# Designing a minibinder for a cyanobacterial VapC toxin

The target is a VapC family toxin of a type II toxin-antitoxin system, from Cyanophyceae.

Target sequence: MNGSVYIETSIFGHLTARPTDNLIVAANIKITQDWWNEHSSSFTLYASEIVEDEAAKGDPIIAAQRLNLLQSLMLLELTEDAFELSQAFLTQSNLPLKASNDALHMALATVYNLDYLLTWNCKHMANAQIHGSSGIVMQIINLK

Starting binder sequence: MGKELEFTITIPDDLKDFTEESLKEYKEDLRENNAKIVRDHKYVKGFIITILFKGKPHTFEVN

Computed backbone of the complex, before any changes:
């Protein structure tokens, strides 16, 4: 096993995405699907109750597809330690985390000592990488 | 047993009131605030912070 990976909600969005004519979006979808199909079984995959809550939003048919993918993953509980750390990230660190849930994802991966955080929300998570060993972070390609 | 977290912060090029003195003050604020997180939260071992200012990286650690 190559370590533990926290799978953030945007990954499931890309795995269930409809076909698109936007070449950048299509490439990101392809990269995500290839990693999931070819490499994900080499890792221990985690999500969380926060990921489940986010995946349930939006169009019910597409949400059901995201939730179906989540059934095979272990779901981390939001602990008081993770919540408190997320609040410290949002209020004390001056780091570029704008959304409460982005701070929660980061805090959960940190508190549970996971090796990697896999996400397409890199811009909001400030290109953050969790170092216990090397991290794998999918990049947000569109900066134009 | 804690994690070292790495962040990059970009200062917009069109922020005319942000000077080299502002950068020094901002680095000290970041150092102080994030050092408190390291002290208060056993899960965080430290930070590696890079500030991009006028195309130049300024990297420092908080332990």
């Amino acid at each position: 096993m190559n370590g533990s990976v926290y799978i953030e909600t945007s990954i499931f969005g890309h795995l269930t995405a409809r076909p698109t004519d936007n070449l950048i979006v299509a490439a990101n979808i392809k990269i995500t699907q290839d990693w999931w199909n070819e490499h994900s079984s080499s890792f221990t995959l985690y999500a969380s109750e926060i990921v489940e809550d986010e995946a349930a939003k939006g169009d019910p048919i597409i949400a059901a597809q995201r939730l179906n993918l989540l059934q095979s993953l272990m779901l981390l509980e939001l602990t008081e330690d993770a919540f408190e750390l997320s609040q410290a990230f949002l209020t004390q660190s001056n780091l570029p985390l704008k959304a409460s849930n982005d701070a929660l994802h980061m805090a959960l991966a940190t508190v549970y000592n996971l090796d990697y955080l896999l996400t397409w929300n890199c811009k909001h998570m400030a290109n953050a990488q969790i170092h216990g060993s090397s991290g794998i972070v999918m990049q947000i390609i569109n900066l134009k | 047993m804690g994690k070292e977290l790495e962040f990059t912060i970009t200062i917009p090029d069109d922020l005319k009131d942000f000077t080299e003195e502002s950068l020094k003050e901002y680095k000290e604020d970041l150092r102080e605030n994030n050092a408190k997180i390291v002290r208060d939260h056993k899960y965080v071992k430290g930070f590696i912070i890079t500030i991009l200012f006028k195309g130049k990286p300024h990297t420092f650690e908080v332990n």

All structures and binding outcomes here are computed predictions, not measurements.

## Trial 1

On the binder's first strand, Leu5 lies against target Phe89 and Ile130, Glu6 hydrogen-bonds to target Gln129 and His131, and Phe7 meets target Leu95 and Ala128. What follows from changing leucine 5 to alanine, glutamate 6 to alanine and phenylalanine 7 to glutamate?

Result: The variant is expected to be a weaker binder and cannot be placed reliably. Shrinking one hydrophobic side chain and charging another probably costs nonpolar contact. The starting design remains the current lead.

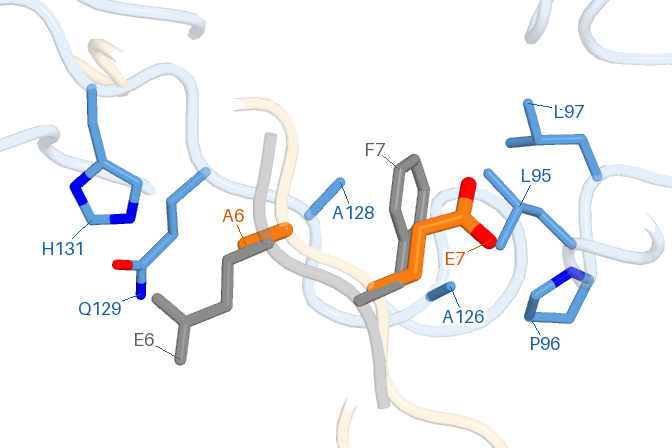
Phenylalanine 7 to glutamate and glutamate 6 to alanine, overlaid on the earlier pose near target Leu95, Gln129 and His131, with old side chains gray, new ones orange and target residues blue. In every panel, a dashed line is a polar contact in that particular model; the text counts only contacts that most of the models share.

## Trial 2

Binder Ile37, on the helix, rests against target Ala88, Gln92 and Ser93. What does isoleucine 37 to glutamate do?

Result: Predicted binding stays about the same, and the substitution is not kept. The variant's placement is uncertain, so this is thin evidence that the site accepts a charge.

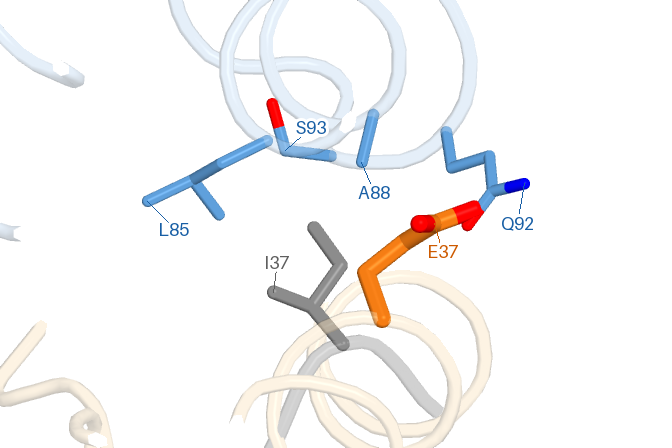
Isoleucine 37 to glutamate, overlaid on the earlier pose beside target Ala88, Gln92 and Ser93.

## Trial 3

Binder Glu4 pairs backbones with target His131, while binder Phe7 contacts target Leu95 and Ala128. How does the design fare with glutamate 4 to lysine and phenylalanine 7 to leucine?

Result: A stronger binder is expected, and it becomes the current lead. Lys4 grazes target Lys144, and Leu7 meets target Gln92. The smaller, flexible leucine may settle more easily, but neither substitution is tested alone.

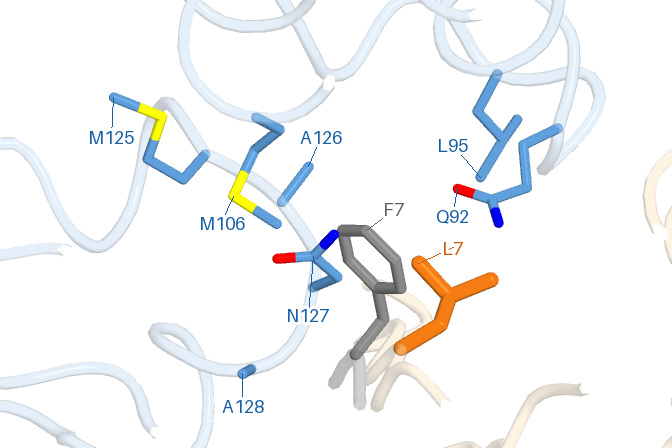
Phenylalanine 7 to leucine among target Gln92, Leu95 and Met106.

## Trial 4

Binder Thr8, on the first strand, only skims target Ala126, Asn127 and Ile130. What comes of threonine 8 to phenylalanine?

Result: This is expected to be a stronger binder and takes over as the current lead. Phe8 merely brushes target Gln139, but the binder repositions: its Lys3 and Lys4 engage target Lys144, the latter through the backbone, and its Leu5 reaches target Leu143. The gain probably comes from this new seating more than from the ring's own contact.

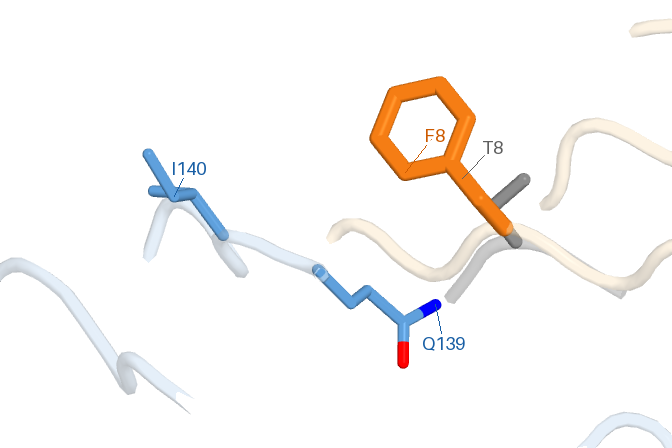
Threonine 8 to phenylalanine near target Gln139 and Ile140, with the old binder overlaid on the new pose.

## Trial 5

Binder Tyr26, on the helix, hydrogen-bonds to the backbone of target Asn94. Binder loop residues Phe18 and Lys45 graze target Ile130 and Lys144, respectively. What happens with phenylalanine 18 to leucine, tyrosine 26 to threonine and lysine 45 to aspartate?

Result: The variant is expected to be a much weaker binder, with no dependable placement, and is dropped. Threonine is probably too short to make tyrosine's hydrogen bond, though the loop substitutions may also contribute.

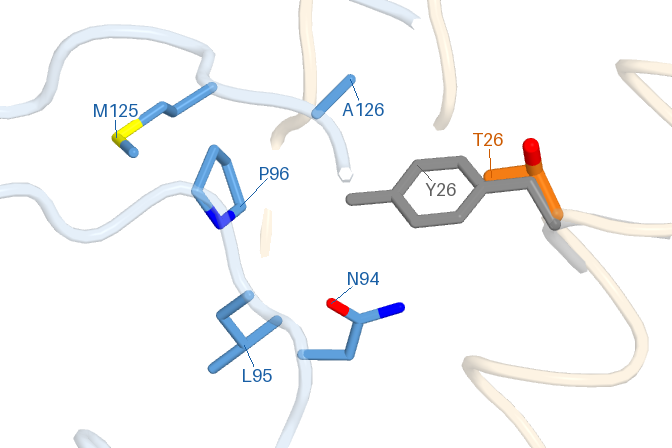
Tyrosine 26 to threonine, overlaid on the earlier pose near target Asn94, Leu95 and Pro96.

## Trial 6

Along the binder's helix, Asp29 skims target Asn94, Leu30 contacts target Asn94 and Leu95, and Ile37 covers target Ala88, Phe89 and Ser93. Binder Ile48, on the second strand, has no consistent partner. What is the effect of aspartate 29 to asparagine, leucine 30 to tyrosine, isoleucine 37 to asparagine and isoleucine 48 to leucine?

Result: A much weaker binder is expected, its position unresolved, so the current lead stands. Tyrosine may crowd the target's loop. Asparagine also removes nonpolar surface at 37, but glutamate there made little difference earlier, so the cause is uncertain.

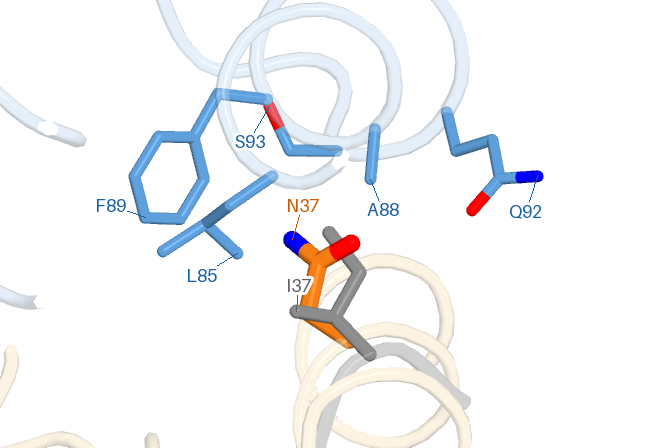
Isoleucine 37 to asparagine, overlaid on the earlier pose beside target Ala88, Phe89 and Ser93.

## Trial 7

Binder Gly2 lightly touches target Lys144, and binder Leu5 sits against target Phe89 and Leu143. Where do glycine 2 to aspartate and leucine 5 to tryptophan lead?

Result: They give what is expected to be a much weaker binder, with no trustworthy pose, and are discarded. Aspartate could in principle attract the target lysine, but tryptophan may be too large for leucine's place.

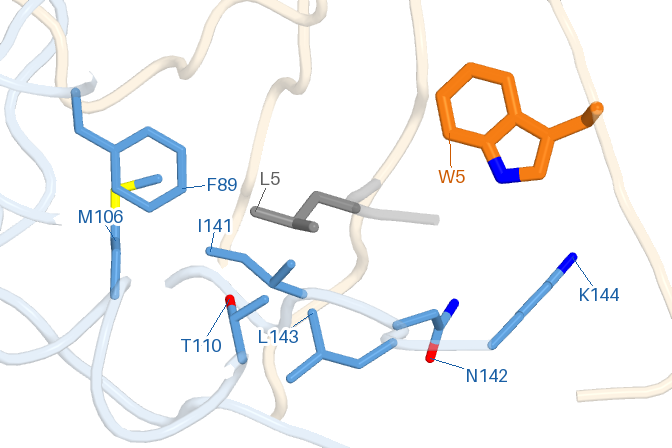
Leucine 5 to tryptophan, overlaid on the earlier pose among target Phe89, Met106 and Leu143.

## Trial 8

Binder Lys4 pairs backbones with target Lys144, which binder Lys45 also grazes. Binder Pro12, in a loop, skims target Ile130 and Ser133. What about lysine 4 to tryptophan, proline 12 to tyrosine and lysine 45 to aspartate?

Result: Predicted binding falls sharply and the placement is unreliable, so none is kept. Aspartate 45 also appears in trial 5, which makes it a suspect, but the contacts do not identify a cause.

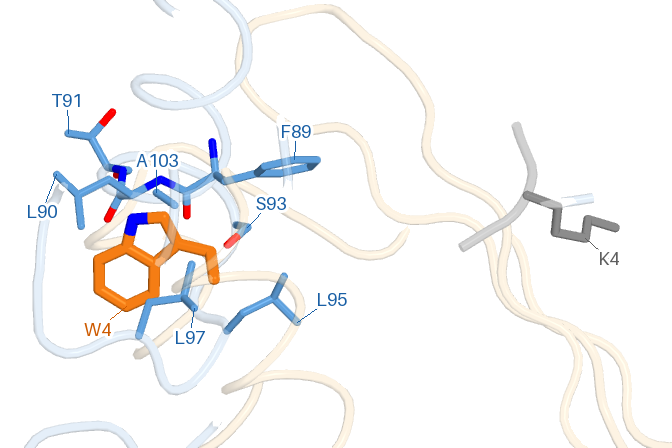
Lysine 4 to tryptophan, overlaid on the earlier pose, with target Phe89, Leu90 and Leu95.

## Trial 9

Binder Leu5 contacts target Phe89 and Leu143, while binder Phe8 brushes target Gln139. How do leucine 5 to tryptophan and phenylalanine 8 to threonine act together?

Result: The pair is expected to make a much weaker binder, without a clear pose, and is set aside. Tryptophan may again be too bulky, although undoing trial 4's substitution clouds the comparison.

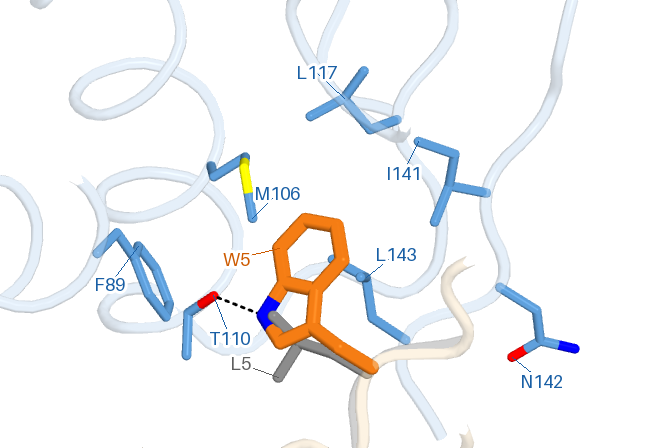
Leucine 5 to tryptophan among target Phe89, Thr110 and Leu143.

## Trial 10

Binder Lys4 bonds to the backbone of target Lys144, binder Phe8 skims target Gln139, and binder loop residue His41 leans on target Leu85 and Ala88. What follows from lysine 4 to glutamate, phenylalanine 8 to valine and histidine 41 to phenylalanine?

Result: The current lead stays, as this variant is expected to be a much weaker binder and cannot be positioned with confidence. The larger ring at 41 might fit poorly against the target helix, but the three effects cannot be separated.

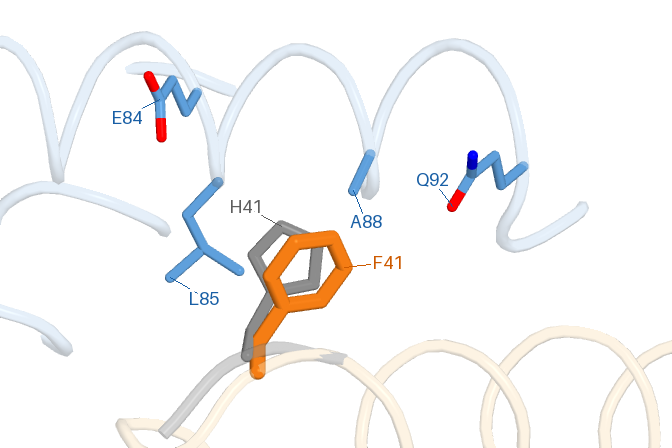
Histidine 41 to phenylalanine, overlaid on the earlier pose by target Glu84, Leu85 and Ala88.

## Trial 11

Binder Glu6 pairs backbones with target Asn142, and binder Asn34 hydrogen-bonds to the backbone of target Ser93. Binder Phe18 and Asp29 graze target Ile130 and Asn94, respectively. What comes of glutamate 6 to lysine, phenylalanine 18 to tyrosine, aspartate 29 to valine and asparagine 34 to histidine?

Result: A much weaker binder is expected, with an uncertain pose, and it is not carried forward. One possibility is that histidine's ring cannot reproduce the hydrogen bond of asparagine's compact amide.

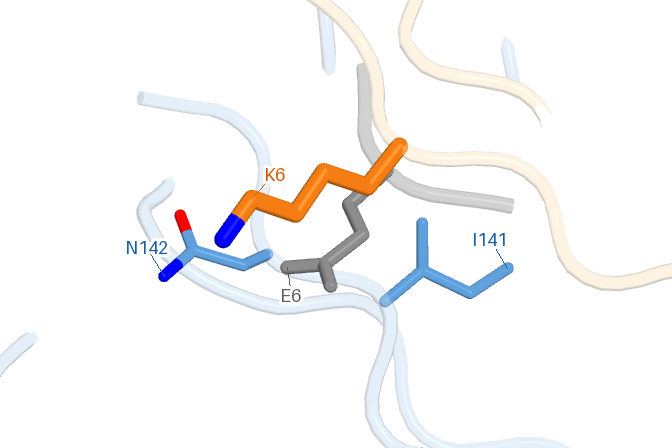
Glutamate 6 to lysine beside target Ile141 and Asn142.

## Trial 12

Binder Lys3 lies along target Thr110, Asn113, Leu143 and Lys144. It hydrogen-bonds to target Asn113 and the backbones of target Leu114 and Leu143, and forms a salt bridge with target Asp115. What does lysine 3 to leucine do?

Result: This substitution alone is expected to make a much weaker binder, so lysine stays. Leu3 still touches target Thr110, Asn113 and Leu143, but the polar bonds vanish, as does binder Lys4's backbone bond to target Lys144. The site appears to need lysine's hydrogen-bonding tip as well as its hydrocarbon stem.

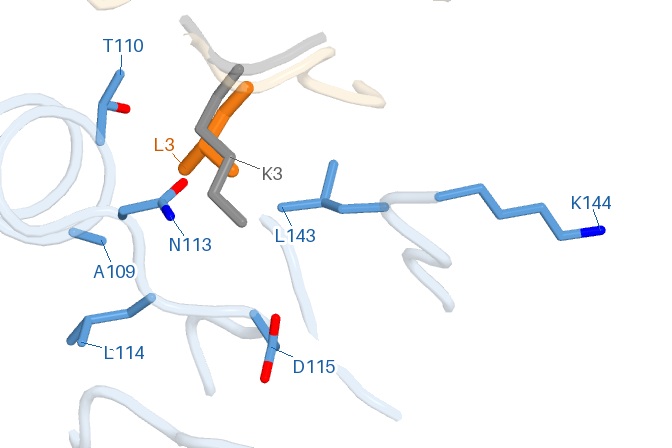
Lysine 3 to leucine among target Thr110, Asn113, Asp115 and Leu143.

## Trial 13

Binder Leu5 nestles against target Phe89 and Leu143. What does leucine 5 to tryptophan do on its own?

Result: It is expected to give a much weaker binder, again without a reliable pose, and leucine is retained. This substitution could by itself account for trials 7 and 9. Tryptophan is hydrophobic too, so size or shape is the likely problem.

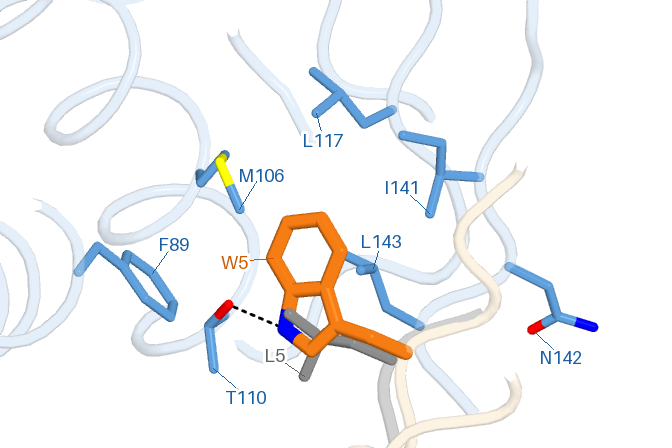
Leucine 5 to tryptophan alone, near target Phe89, Met106 and Leu143.

## Trial 14

Binder Gly2 skims target Lys144, binder Leu7 contacts target Leu95, binder Asn33 meets target Ser93, and binder Lys27 has no regular partner. How does the design respond to glycine 2 to lysine, leucine 7 to phenylalanine, lysine 27 to isoleucine and asparagine 33 to arginine?

Result: The variant is expected to be a much weaker binder and is dropped. Lys2 and Ile27 make no lasting contact, Phe7 adds target Leu97, Arg33 bonds to target Gln92's backbone, and binder Phe47 reaches target Leu95. However, the pose moves, and binder Lys3, Leu5 and Ile37 lose target Asp115, Leu143 and Phe89, respectively. The new contacts seem not to repay the disturbed seating.

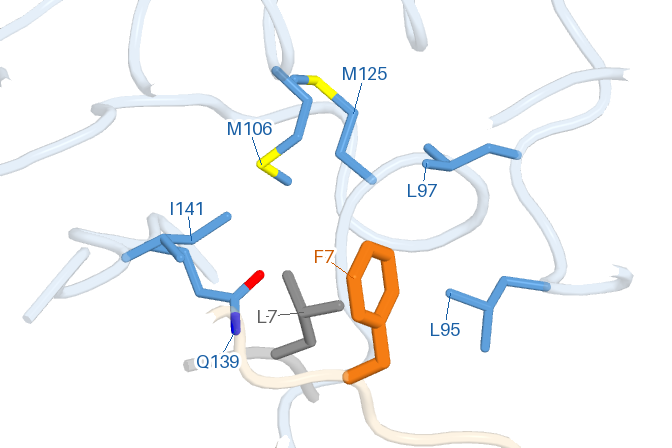
Leucine 7 to phenylalanine among target Leu95, Leu97 and Met106.

## Trial 15

Binder Leu15, in a loop, brushes target Ile130 and His131, and binder Leu30 rests on target Asn94 and Leu95. What happens with leucine 15 to isoleucine and leucine 30 to glutamate?

Result: Expected binding is much weaker and the placement doubtful, leaving the current lead unchanged. Glutamate is the likelier cause, since it puts a charge where leucine covered a nonpolar target side chain.

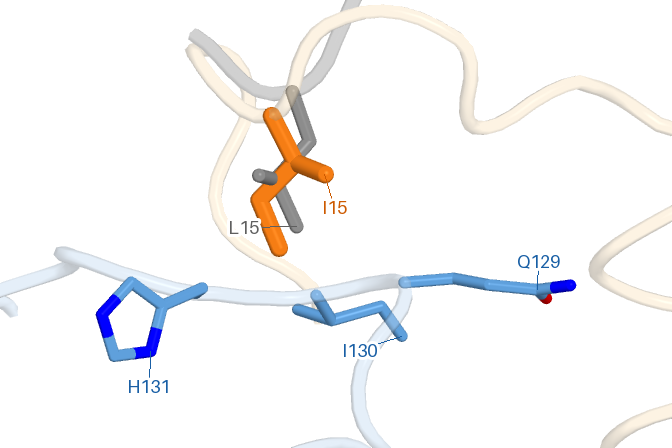
Leucine 15 to isoleucine, overlaid on the earlier pose near target Ile130 and His131.

## Trial 16

Binder Pro12 grazes target Ile130 and Ser133, binder His41 contacts target Leu85 and Ala88, and binder Phe47, on the second strand, meets target Phe89. What is the effect of proline 12 to threonine, histidine 41 to asparagine and phenylalanine 47 to tyrosine?

Result: Together they are expected to make a stronger binder, the new current lead. Thr12 has no persistent contact, Asn41 keeps target Leu85, and Tyr47 keeps target Phe89, which binder Ile37 loses. The aromatic pairing survives, but these contacts do not explain the gain.

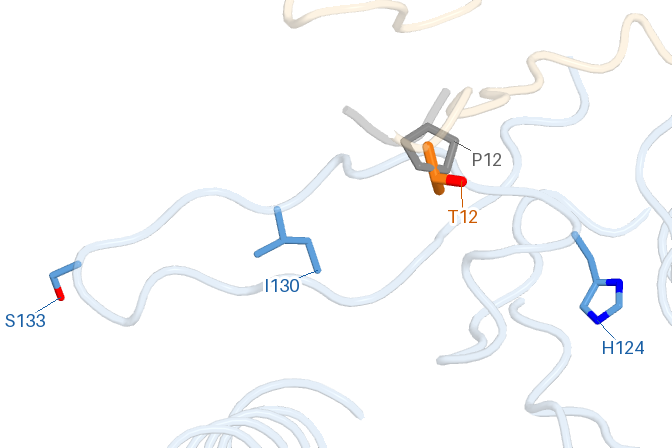
Proline 12 to threonine near target His124, Ile130 and Ser133.

## Trial 17

Binder Lys4 and Glu6 pair backbones with target Lys144 and Asn142, respectively. What do lysine 4 to valine and glutamate 6 to glutamine bring?

Result: Binding is expected to be about unchanged, and the current lead is kept. Val4 lightly touches target Ile141 to Leu143, Gln6 skims target Gln139 to Ile141, and binder Lys3 loses its salt bridge to target Asp115. Neither that bridge nor the charges at 4 and 6 appear essential.

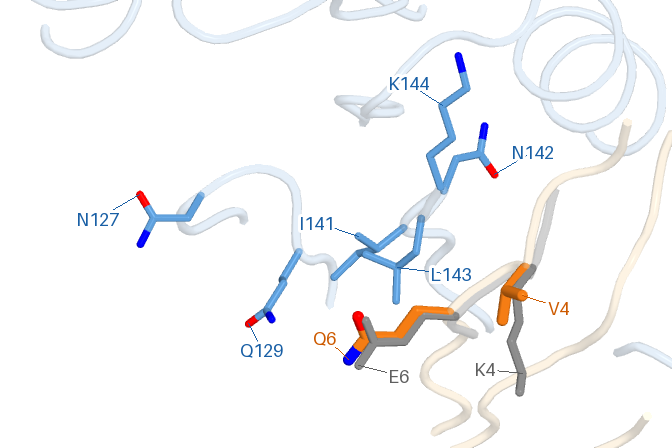
Glutamate 6 to glutamine and lysine 4 to valine near target Ile141, Asn142 and Lys144.

## Trial 18

Binder Lys4 and Asn34 bond to the backbones of target Lys144 and Ser93, respectively. Binder Tyr43, in a loop, hydrogen-bonds to target Asp81 and contacts target Val111. What follows from lysine 4 to glutamine, asparagine 34 to aspartate and tyrosine 43 to isoleucine?

Result: A much weaker binder is expected, with no settled pose, and it is discarded. Neither aspartate nor isoleucine normally donates a side-chain hydrogen bond, so the links to target Ser93 and Asp81 may both be lost.

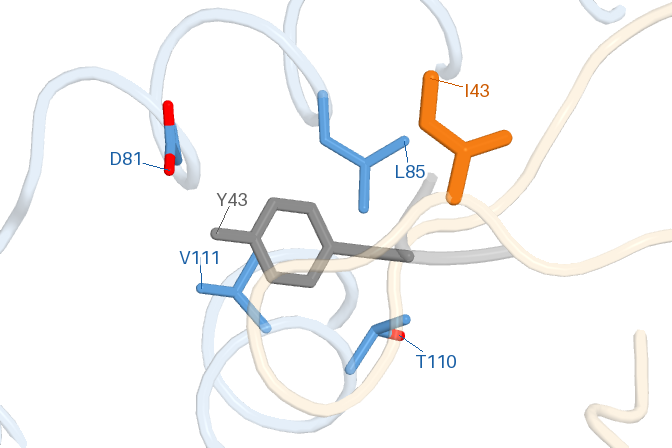
Tyrosine 43 to isoleucine, overlaid on the earlier pose near target Asp81, Leu85 and Val111.

## Trial 19

Binder Glu6 touches target Asn142 and pairs with its backbone, while binder Phe8, Thr12 and Leu15 now have no consistent contacts. What comes of glutamate 6 to valine, phenylalanine 8 to threonine, threonine 12 to proline and leucine 15 to aspartate?

Result: This is expected to be a stronger binder, and all four are kept. Val6 rests on target Asn142, Thr8 brushes target Met125 and Gln139, Pro12 grazes target His124, and Asp15 stays clear. Valine and threonine favor strands and may steady this one, though no substitution is isolated. Phenylalanine at 8 appears dispensable by this stage.

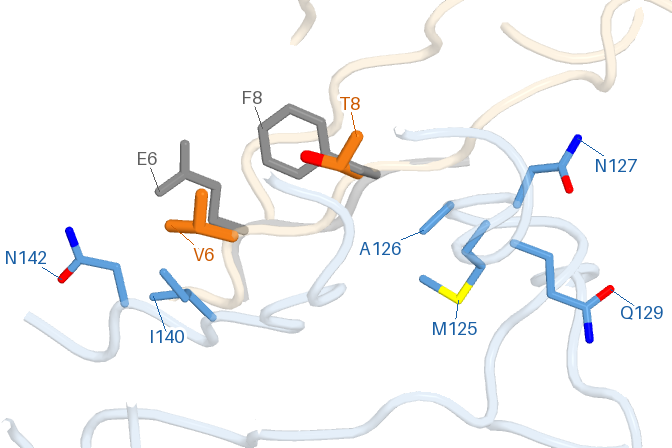
Phenylalanine 8 to threonine and glutamate 6 to valine near target Met125, Ile140 and Asn142.

## The best design and what the target wants

The trial 19 design is the best overall. It is expected to be a much stronger binder than the start, and its interface is predicted with confidence.

Final binder sequence: MGKKLVLTITIPDDDKDFTEESLKEYKEDLRENNAKIVRDNKYVKGYIITILFKGKPHTFEVN

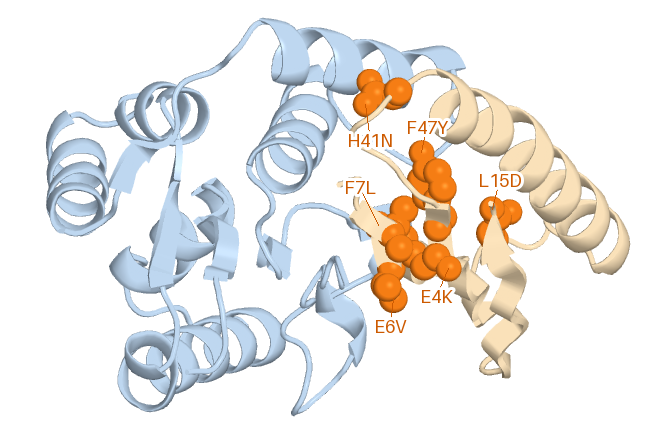
The whole final complex, with the target pale blue, the binder pale orange and side chains that differ from the start as orange spheres.

The predictions favor a binder strand anchored by lysine at 3, hydrogen-bonding to target Asn113 and Leu143, and leucine at 5, fitting against target Phe89 and Leu143. These are the clearest preferences, since single substitutions test them. Further along, medium-sized hydrophobic side chains seem suitable: binder Leu7 meets target Leu95 and Met106, and binder Ile9 meets target Pro96.

On the binder's helix, the favored design has Tyr26, Asp29 and Asn34 hydrogen-bonding to the target loop at Ser93 and Asn94, with nonpolar Leu30 against target Leu95 and Ile37 against target Ala88. Beyond the helix, binder Asn41 and Val44 cover target Leu85, binder Tyr43 offers its hydroxyl to target Asp81, and binder Tyr47 sets an aromatic ring against target Phe89. Support for these choices is less direct, coming mostly from combined substitutions or contacts alone.

The predictions argue against a purely nonpolar residue at binder position 3 and tryptophan at 5. More tentatively, they disfavor charge or extra bulk at 7 and 30, and the loss of hydrogen-bond donors at 26, 34 and 43.